Mutations in an antibody Fv directed at a bacterial DNA alkylation repair enzyme

Target, a bacterial DNA alkylation repair enzyme: MGFFANSKHGLAKAFEWSKHENEFIKRAGFVIMAAYGFADKAAGNEVFEQFFPVIEREANDDRIYVKKAVNWTLRNVGKRNVDLKKRAIVVAKRILAINSKSAKWIAKNAINELEKPDVNILNYPRNIYKPALLRVNR

Starting Fv, numbered sequentially along each chain: VH: EVKLVESGGGLVKPGGSLKLSCAASGFEVDDYNMSWIRQTPEKRLEWVATINDQFDDTYYPDSVKGRFTISKDNARNTLYLQMSSLRSGDTALYYCTREDSADNAFDVWGQGTTVTVSS VL: DVLMTQTPLSLPVSLGDQASISCRSSQSVLSDNGVNALEWYLQKPGQSPKLLIYKASYRHSGVPDRFSGSGSGTDFTLKISRVEAEDLGVYYCFQGLDSPLTFGSGTKLEIK

A model of the two together, with the target as the first chain:
Amino acid sequence: MGFFANSKHGLAKAFEWSKHENEFIKRAGFVIMAAYGFADKAAGNEVFEQFFPVIEREANDDRIYVKKAVNWTLRNVGKRNVDLKKRAIVVAKRILAINSKSAKWIAKNAINELEKPDVNILNYPRNIYKPALLRVNR
Amino acid sequence: EVKLVESGGGLVKPGGSLKLSCAASGFEVDDYNMSWIRQTPEKRLEWVATINDQFDDTYYPDSVKGRFTISKDNARNTLYLQMSSLRSGDTALYYCTREDSADNAFDVWGQGTTVTVSS
Amino acid sequence: DVLMTQTPLSLPVSLGDQASISCRSSQSVLSDNGVNALEWYLQKPGQSPKLLIYKASYRHSGVPDRFSGSGSGTDFTLKISRVEAEDLGVYYCFQGLDSPLTFGSGTKLEIK
């Protein structure tokens, strides 16, 4: 899992897996996207704008580990900078309108975080609270 | 209203076990990092356990690692602390806490439940 | 372990005074992203602790602006510009950077 977060082959695999019917494979796709959003400090916004249609498409999946990973991906992308935050909030509001329990939860949780002052993935202060996948590397 | 209510404390002999519960209302425990913090009779505050909101990873200080297990039940919106091999040094008021996801700070605390370990 | 040392242990004040509480950590709590993982909590008599300050200097929602936090790395200060009766209690600093997460020993703010 960790090795895919830092490669372009991992991102292509993540998009493929995001459509998979198996809960844990689909979760892995979104985890790689979320980890890419955290780990690649230099990537331009255009890379992450590709994530939004995928997030919105899968927002109605109510399986707990998929729902959680979709939400985490949306939040991580939205925390990268002001422009992506604005885009992520727009996407979250579209997701909120989906008639689905998972979509409402994903959207409300993301909006609650992203609308707070000073939210920024680069300012994440607690080392021990980083996801284990993001902490894997040497 | 955001609220945390702890229960399950009591008197236990050394080496015994106890399971604490923390009922959450006004928010879902699955949305936040959740922690247990204890306050000793000397009024020191000690971090005991955290379960994160992403993959339910758990974190403990060495003083309780292997003896305490934090867990949650999303259907009941409840956090737990399973304690075993209890020692007199585990005597404390145990607080359940919520961590603000943006600030990583304990923004909601319960009233606490008392655990007394005595022979 | 990161040791959090608070001074003074007890701080007697008159209402309306400025109060200043120091917290020193045995290791830097400045993250590699430039954020101090330093928090301040107030425990009023008979109550649970409540968050005042996070990231060394940001006030939690609803905390009056007479509270201010400052410092970086290893030395931190909480100031109360005009002490009110509702501010009395024990103040704890906390580092949230590295395991084990640790609290300071507390500073009791009390009336002279």

All structures and binding effects below were predicted by a model, and experiments might show otherwise.

Step 1. Light-chain S99W was expected to hurt binding, and the starting design remained the baseline. The serine, in CDR-L3, had only grazed target I128. The tryptophan variant could not be placed reliably on the target, so there were no new contacts to explain the loss.

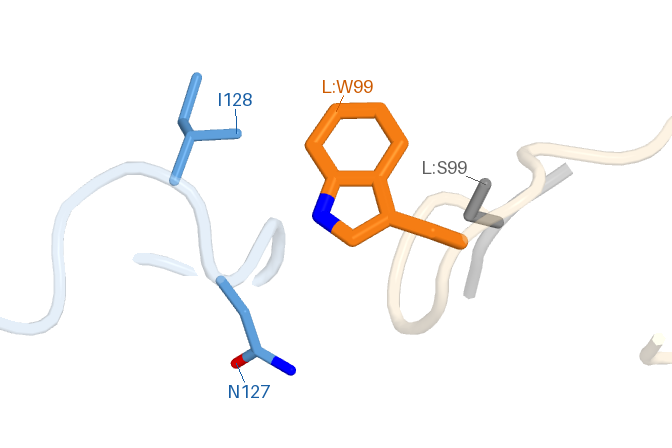
Light-chain S99W beside target N127 and I128, with the old side chain in gray, the new one in orange and target residues in blue. Here and below, any dashes link polar atoms that lie close in one sampled model; a bond that most other predictions lack is treated as absent in the text.

Step 2. Heavy-chain D53E+Q54I gave higher predicted affinity and became the baseline. In CDR-H2, E53 kept the backbone hydrogen bond to target K68 and added a salt bridge to target R75, plausibly because glutamate reaches one methylene farther than aspartate. Isoleucine lay against target W72 as glutamine had, but offered the ring a wholly nonpolar surface. Either mutation or both could have supplied the gain.

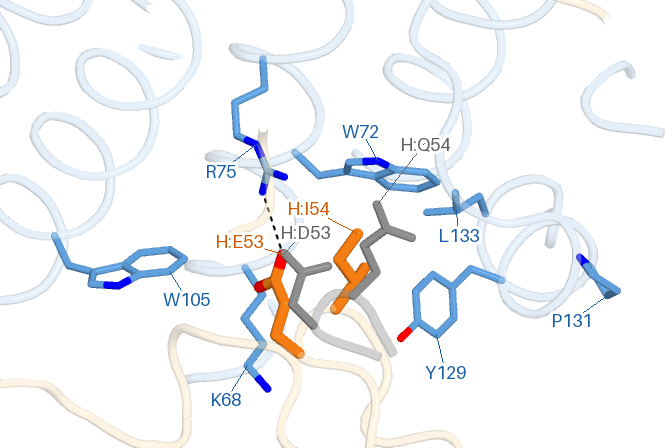
Heavy-chain D53E+Q54I among target residues including K68, W72, R75 and Y129.

Step 3. Heavy-chain D31N was predicted to be tolerated, with about the same affinity, and was not retained. The CDR-H1 aspartate had hydrogen-bonded to and rested against target W105, whereas asparagine bonded to target N109. One polar contact apparently compensated for the other.

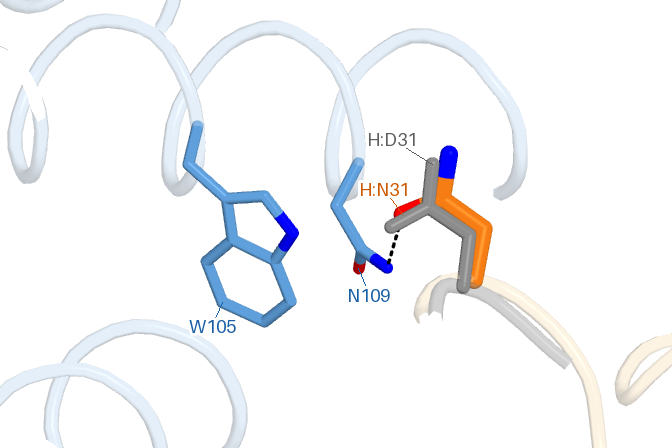
Heavy-chain D31N with target W105 and N109, the old binder superimposed on the new pose.

Step 4. Heavy-chain E28D + light-chain S99W was far inferior by the score, and the baseline stood. E28, in CDR-H1, had made no persistent target contact, while light-chain S99 had been packed against target I128. The variant had no dependable binding geometry, and this step could not apportion the loss between the two mutations.

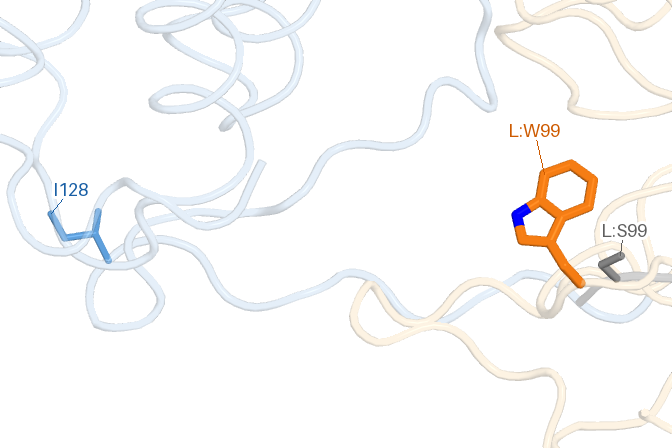
The light-chain S99W mutation next to target I128.

Step 5. Heavy-chain F106W + light-chain S31D+L97T+S99W was predicted to be advantageous, and all four mutations were carried forward. Light-chain W99 hydrogen-bonded to the backbone of target I128 and covered both I128 and Y129, where serine had met only I128; an indole offers both an NH donor and a broad face. Light-chain T97 gave up leucine's packing and backbone hydrogen bond with target N127 and only brushed target R126 and I128. Heavy-chain W106 lost phenylalanine's marginal contact with target R126, and light-chain position 31 had no stable contact before or after.

The pose also shifted. Heavy-chain D30, D31 and Y32 gained hydrogen bonds to target W105, N109 and K116, respectively, while heavy-chain D31 lost its bond to W105 and heavy-chain W47 and Y59 left target I128. The rearrangement may have made room for light-chain W99, but no single mutation could be credited.

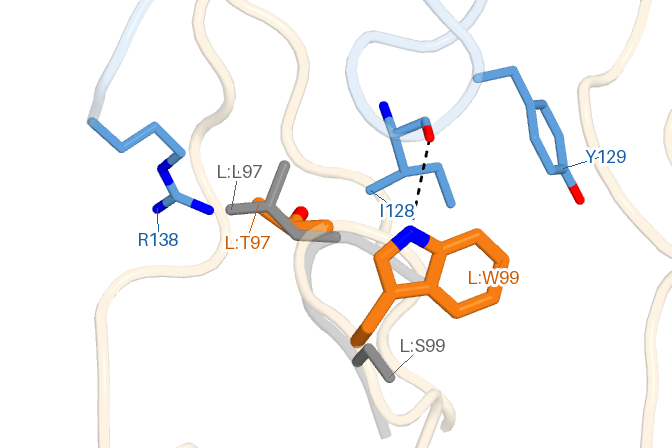
Light-chain L97T+S99W with target I128, Y129 and R138, the old binder superimposed on the new pose.

Step 6. With heavy-chain F55W, predicted affinity was much lower, so phenylalanine stayed. This CDR-H2 ring had nestled among target V31, K68, A69, W72 and P131. No credible pose emerged with tryptophan, suggesting that the largely nonpolar pocket could not accommodate the larger ring system.

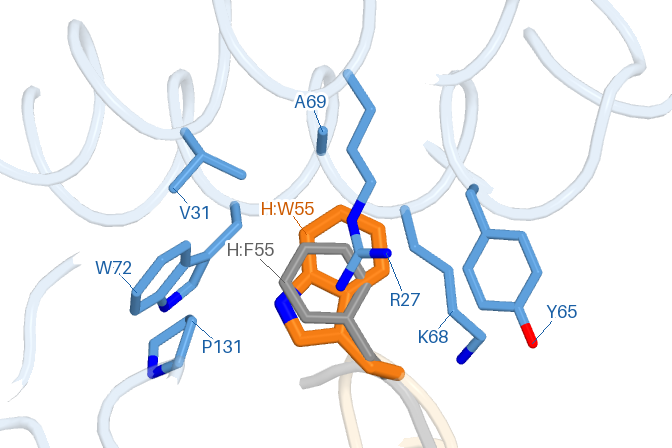
Heavy-chain F55W among target R27, V31, Y65, K68, A69, W72 and P131, the variant superimposed on the earlier pose.

Step 7. Heavy-chain D103R was expected to help binding and entered the baseline. Neither side chain at this CDR-H3 position contacted the target consistently, although heavy-chain S101 gained packing against target Y124. Reversing the charge may have suited an acidic part of the target surface, but no direct contact established this at the time.

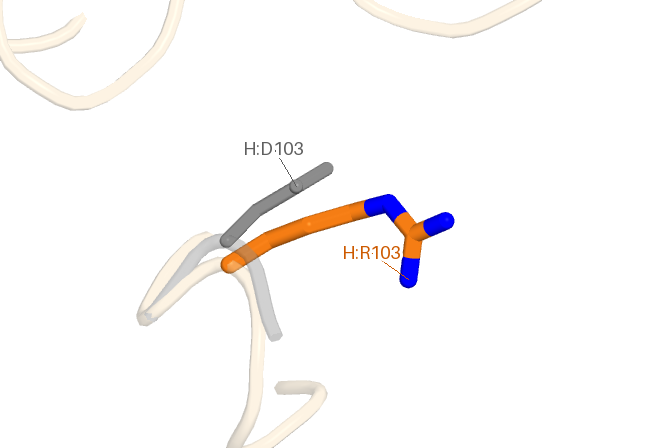
Heavy-chain D103R, with no target residue near enough to be drawn.

Step 8. Heavy-chain E28D was predicted to be severely damaging and was discarded. Neither acid had a lasting target contact, yet the pose moved, separating heavy-chain S101 from target Y124 and light-chain V35 from target N123. The contacts did not reveal why a shorter side chain mattered so much; an indirect effect on CDR-H1 conformation was one possibility.

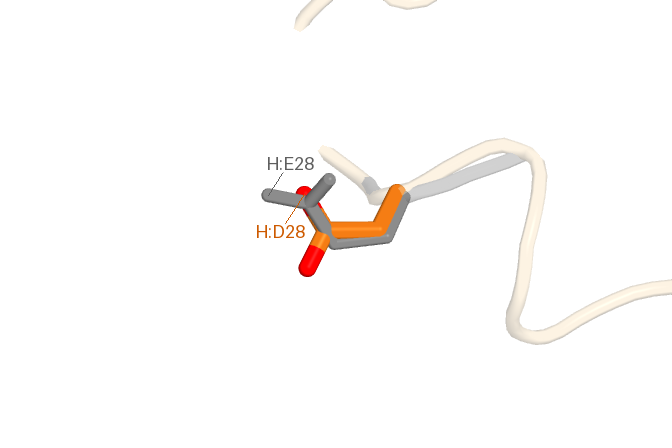
Heavy-chain E28D, the old binder superimposed on the new pose, with no target residue close enough to show.

Step 9. The light-chain reversion W99S left predicted affinity essentially unchanged, and the baseline kept tryptophan. Serine lost the hydrogen bond to the target I128 backbone and the packing against Y129, retaining only a glancing contact with I128. Meanwhile, heavy-chain E53 gained packing with target Y124, and heavy-chain R103 and N104 engaged target N123. These contacts may have offset the loss, and W99 appeared dispensable in this background.

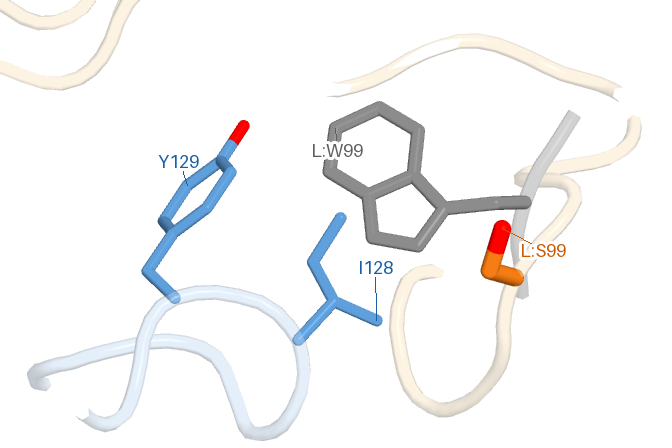
Light-chain W99S beside target I128 and Y129.

Step 10. Heavy-chain E53D+I54N + light-chain T97L+W99S lowered predicted affinity sharply, and none of the mutations was kept. Heavy-chain D53 still paired with target R75 and made a backbone hydrogen bond to target K68, but lacked glutamate's bond to target Y124. Heavy-chain N54 touched target W72 without isoleucine's additional packing against Y129. Light-chain L97 regained target N127, while S99 again surrendered the tryptophan's contacts.

Elsewhere, new heavy-chain contacts with target W105, R75 and V119 accompanied losses at target Y129 and N123. Since W99S alone had been neutral, the other mutations or their combination probably caused the decline, perhaps by loosening the hold on the target's N123–Y129 segment.

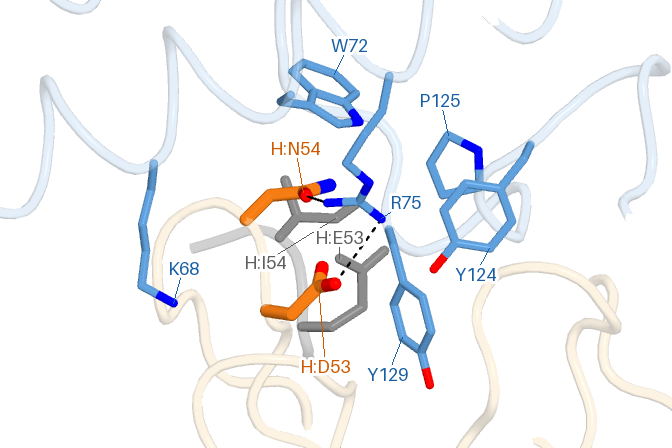
Heavy-chain E53D+I54N with target K68, W72, R75, Y124, P125 and Y129.

Step 11. Heavy-chain E53M was expected to hurt binding greatly, leaving the baseline unchanged. Glutamate had formed a salt bridge with target R75 and a hydrogen bond with target Y124. Methionine has comparable reach but no carboxylate, and its complex could not be modelled with confidence. Length alone therefore seemed insufficient at this polar site.

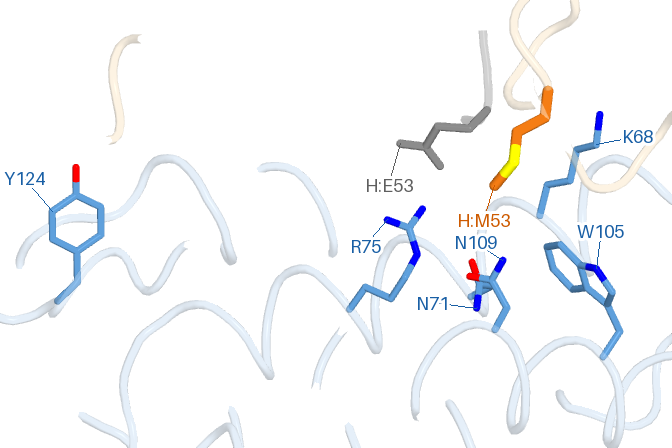
Heavy-chain E53M among target residues including K68, R75 and Y124.

Step 12. Heavy-chain Y59R was inferior by the score and was not adopted. The CDR-H2 tyrosine had leaned on target Y129, whereas arginine brought a positive charge close to target R135. Lost aromatic packing and charge repulsion probably outweighed the salt bridges gained between light-chain D32 and target K130 and between light-chain E39 and target R126.

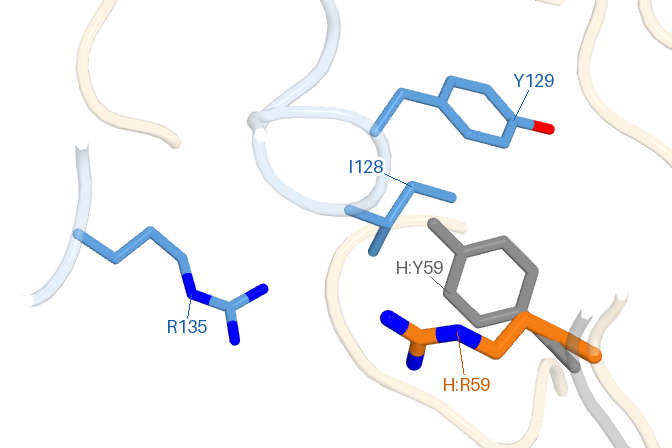
Heavy-chain Y59R near target I128, Y129 and R135.

Step 13. For heavy-chain E53D+I54M + light-chain D31S+W99S, predicted affinity was far lower, and the baseline was retained. Beforehand, heavy-chain E53 had engaged target R75 and Y124, heavy-chain I54 had met target W72 and Y129, and light-chain W99 had covered target I128 and Y129. Light-chain D31 had no regular partner. The variant's placement was too uncertain to trace the loss to any one mutation.

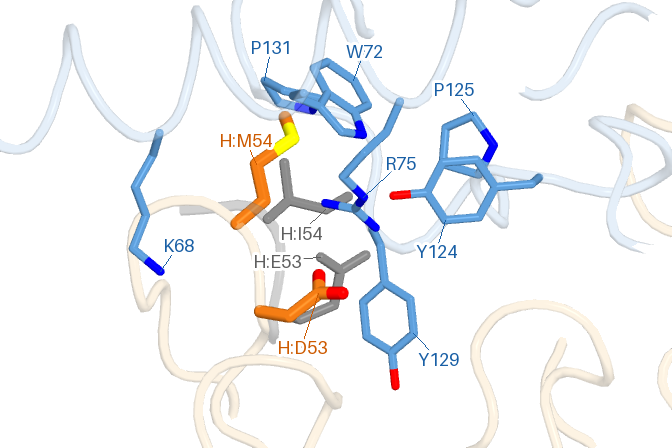
Heavy-chain E53D+I54M with target residues including W72, R75, Y124 and Y129, the variant superimposed on the earlier pose.

Step 14. Heavy-chain S101L was superior by the score and became the baseline. The CDR-H3 serine had packed against target Y124, while leucine only skimmed target R75 and E113. However, heavy-chain E53 gained packing with Y124, light-chain N33 gained a hydrogen bond to target N123, and heavy-chain K72 no longer lay near the like-charged target K68. The benefit thus seemed to arise from adjustments elsewhere more than from leucine's own contacts.

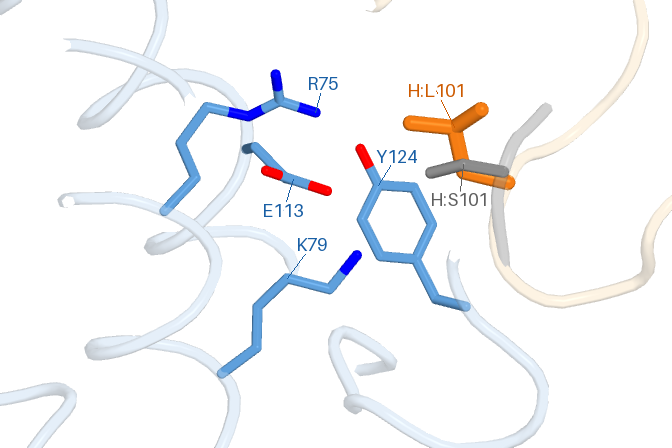
Heavy-chain S101L with target R75, K79, E113 and Y124.

Step 15. Heavy-chain E28D+L101F was predicted to be highly damaging and was dropped. Phenylalanine packed against target E113 and Y124, a fuller contact than leucine had made, and position 28 still had no steady partner. Heavy-chain D31 lost its hydrogen bond to target N112, and heavy-chain E53 and I54 lost packing with target Y124 and Y129, respectively. Because E28D alone had been very unfavorable, phenylalanine could not be judged separately.

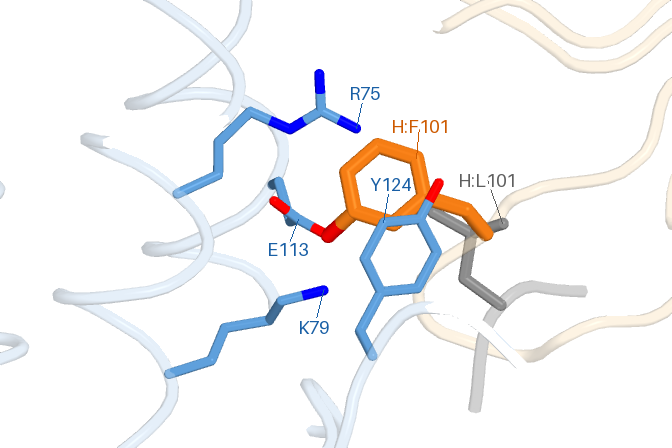
Heavy-chain L101F with target R75, K79, E113 and Y124.

Step 16. Heavy-chain T50Y was markedly inferior by the score, so threonine remained. Both CDR-H2 residues lay against target Y129. With tyrosine, heavy-chain N33 gained a hydrogen bond to Y129 and light-chain D31 met target N127, but heavy-chain D31, E53 and F55 lost contacts with target N112, Y124 and P131, respectively. Heavy-chain K72 also approached target K68 again. The added bulk probably disturbed the fit of the surrounding residues.

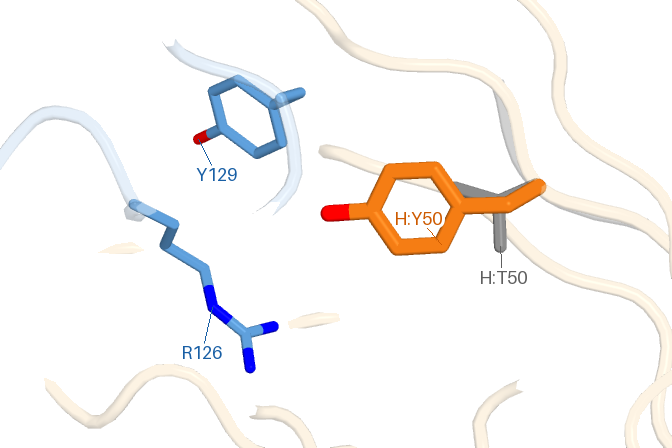
Heavy-chain T50Y beside target R126 and Y129.

Step 17. The light-chain reversion D31S was expected to hurt binding substantially, and aspartate was kept. Although this CDR-L1 residue had lacked a stable contact when introduced, it now hydrogen-bonded to target N123 in the baseline. Serine yielded no trustworthy pose. The shorter, uncharged side chain may have been unable to maintain that bond or the local loop shape.

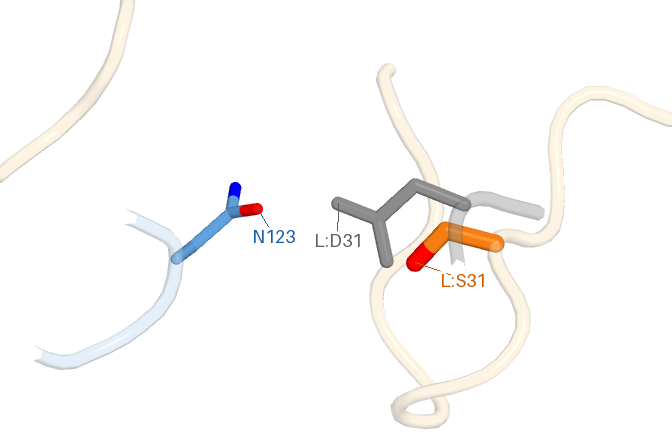
Light-chain D31S with target N123, the variant superimposed on the earlier pose.

The best design overall was the baseline established in step 14, carrying heavy-chain D53E+Q54I+S101L+D103R+F106W and light-chain S31D+L97T+S99W. Its predicted affinity was far higher than that of the starting Fv, and its interface was modelled with confidence.

Final Fv: VH: EVKLVESGGGLVKPGGSLKLSCAASGFEVDDYNMSWIRQTPEKRLEWVATINEIFDDTYYPDSVKGRFTISKDNARNTLYLQMSSLRSGDTALYYCTREDLARNAWDVWGQGTTVTVSS VL: DVLMTQTPLSLPVSLGDQASISCRSSQSVLDDNGVNALEWYLQKPGQSPKLLIYKASYRHSGVPDRFSGSGSGTDFTLKISRVEAEDLGVYYCFQGTDWPLTFGSGTKLEIK

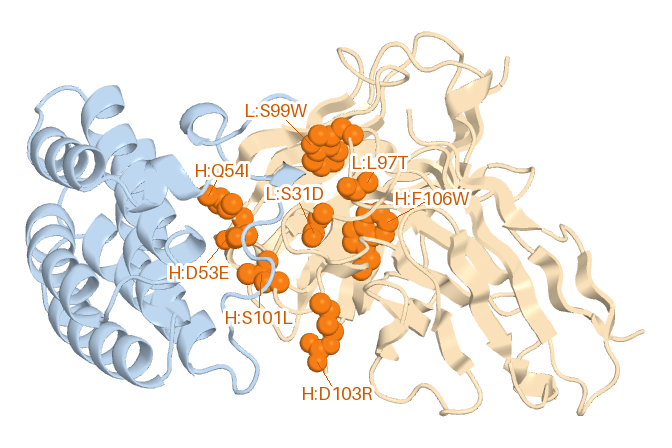
The whole final complex, with the target in pale blue, the binder in pale orange and side chains that differ from the start as orange spheres.

Taken together, the predictions favored a binder with closely fitted nonpolar side chains around target W72 and Y129. Heavy-chain F55 occupied the pocket beside W72, heavy-chain I54 spanned both rings, and the small T50 and aromatic Y59 of the same chain met Y129. Acidic heavy-chain residues matched the neighboring positive charges: E53 paired with target R75, D30 and D56 with target K68, and E99 with target R126. Of these acids, only position 53 was varied, and glutamate, which also reached target Y124, featured in the best designs.

The predictions also favored polar partners for target N123, notably light-chain D31, supported by light-chain N33 and heavy-chain N104. In CDR-H3 they preferred leucine to serine at 101 and arginine to aspartate at 103, the arginine forming a salt bridge with target D118 in the final model. Light-chain position 99 accepted either serine or tryptophan once the pose had shifted.

They disfavored larger aromatic residues at heavy-chain 50 and 55, a nonpolar replacement for heavy-chain E53, a positive charge at heavy-chain 59 and a return to serine at light-chain 31. They also consistently disfavored designs in which heavy-chain E28 was shortened to aspartate, even though that residue had no stable contact with the target.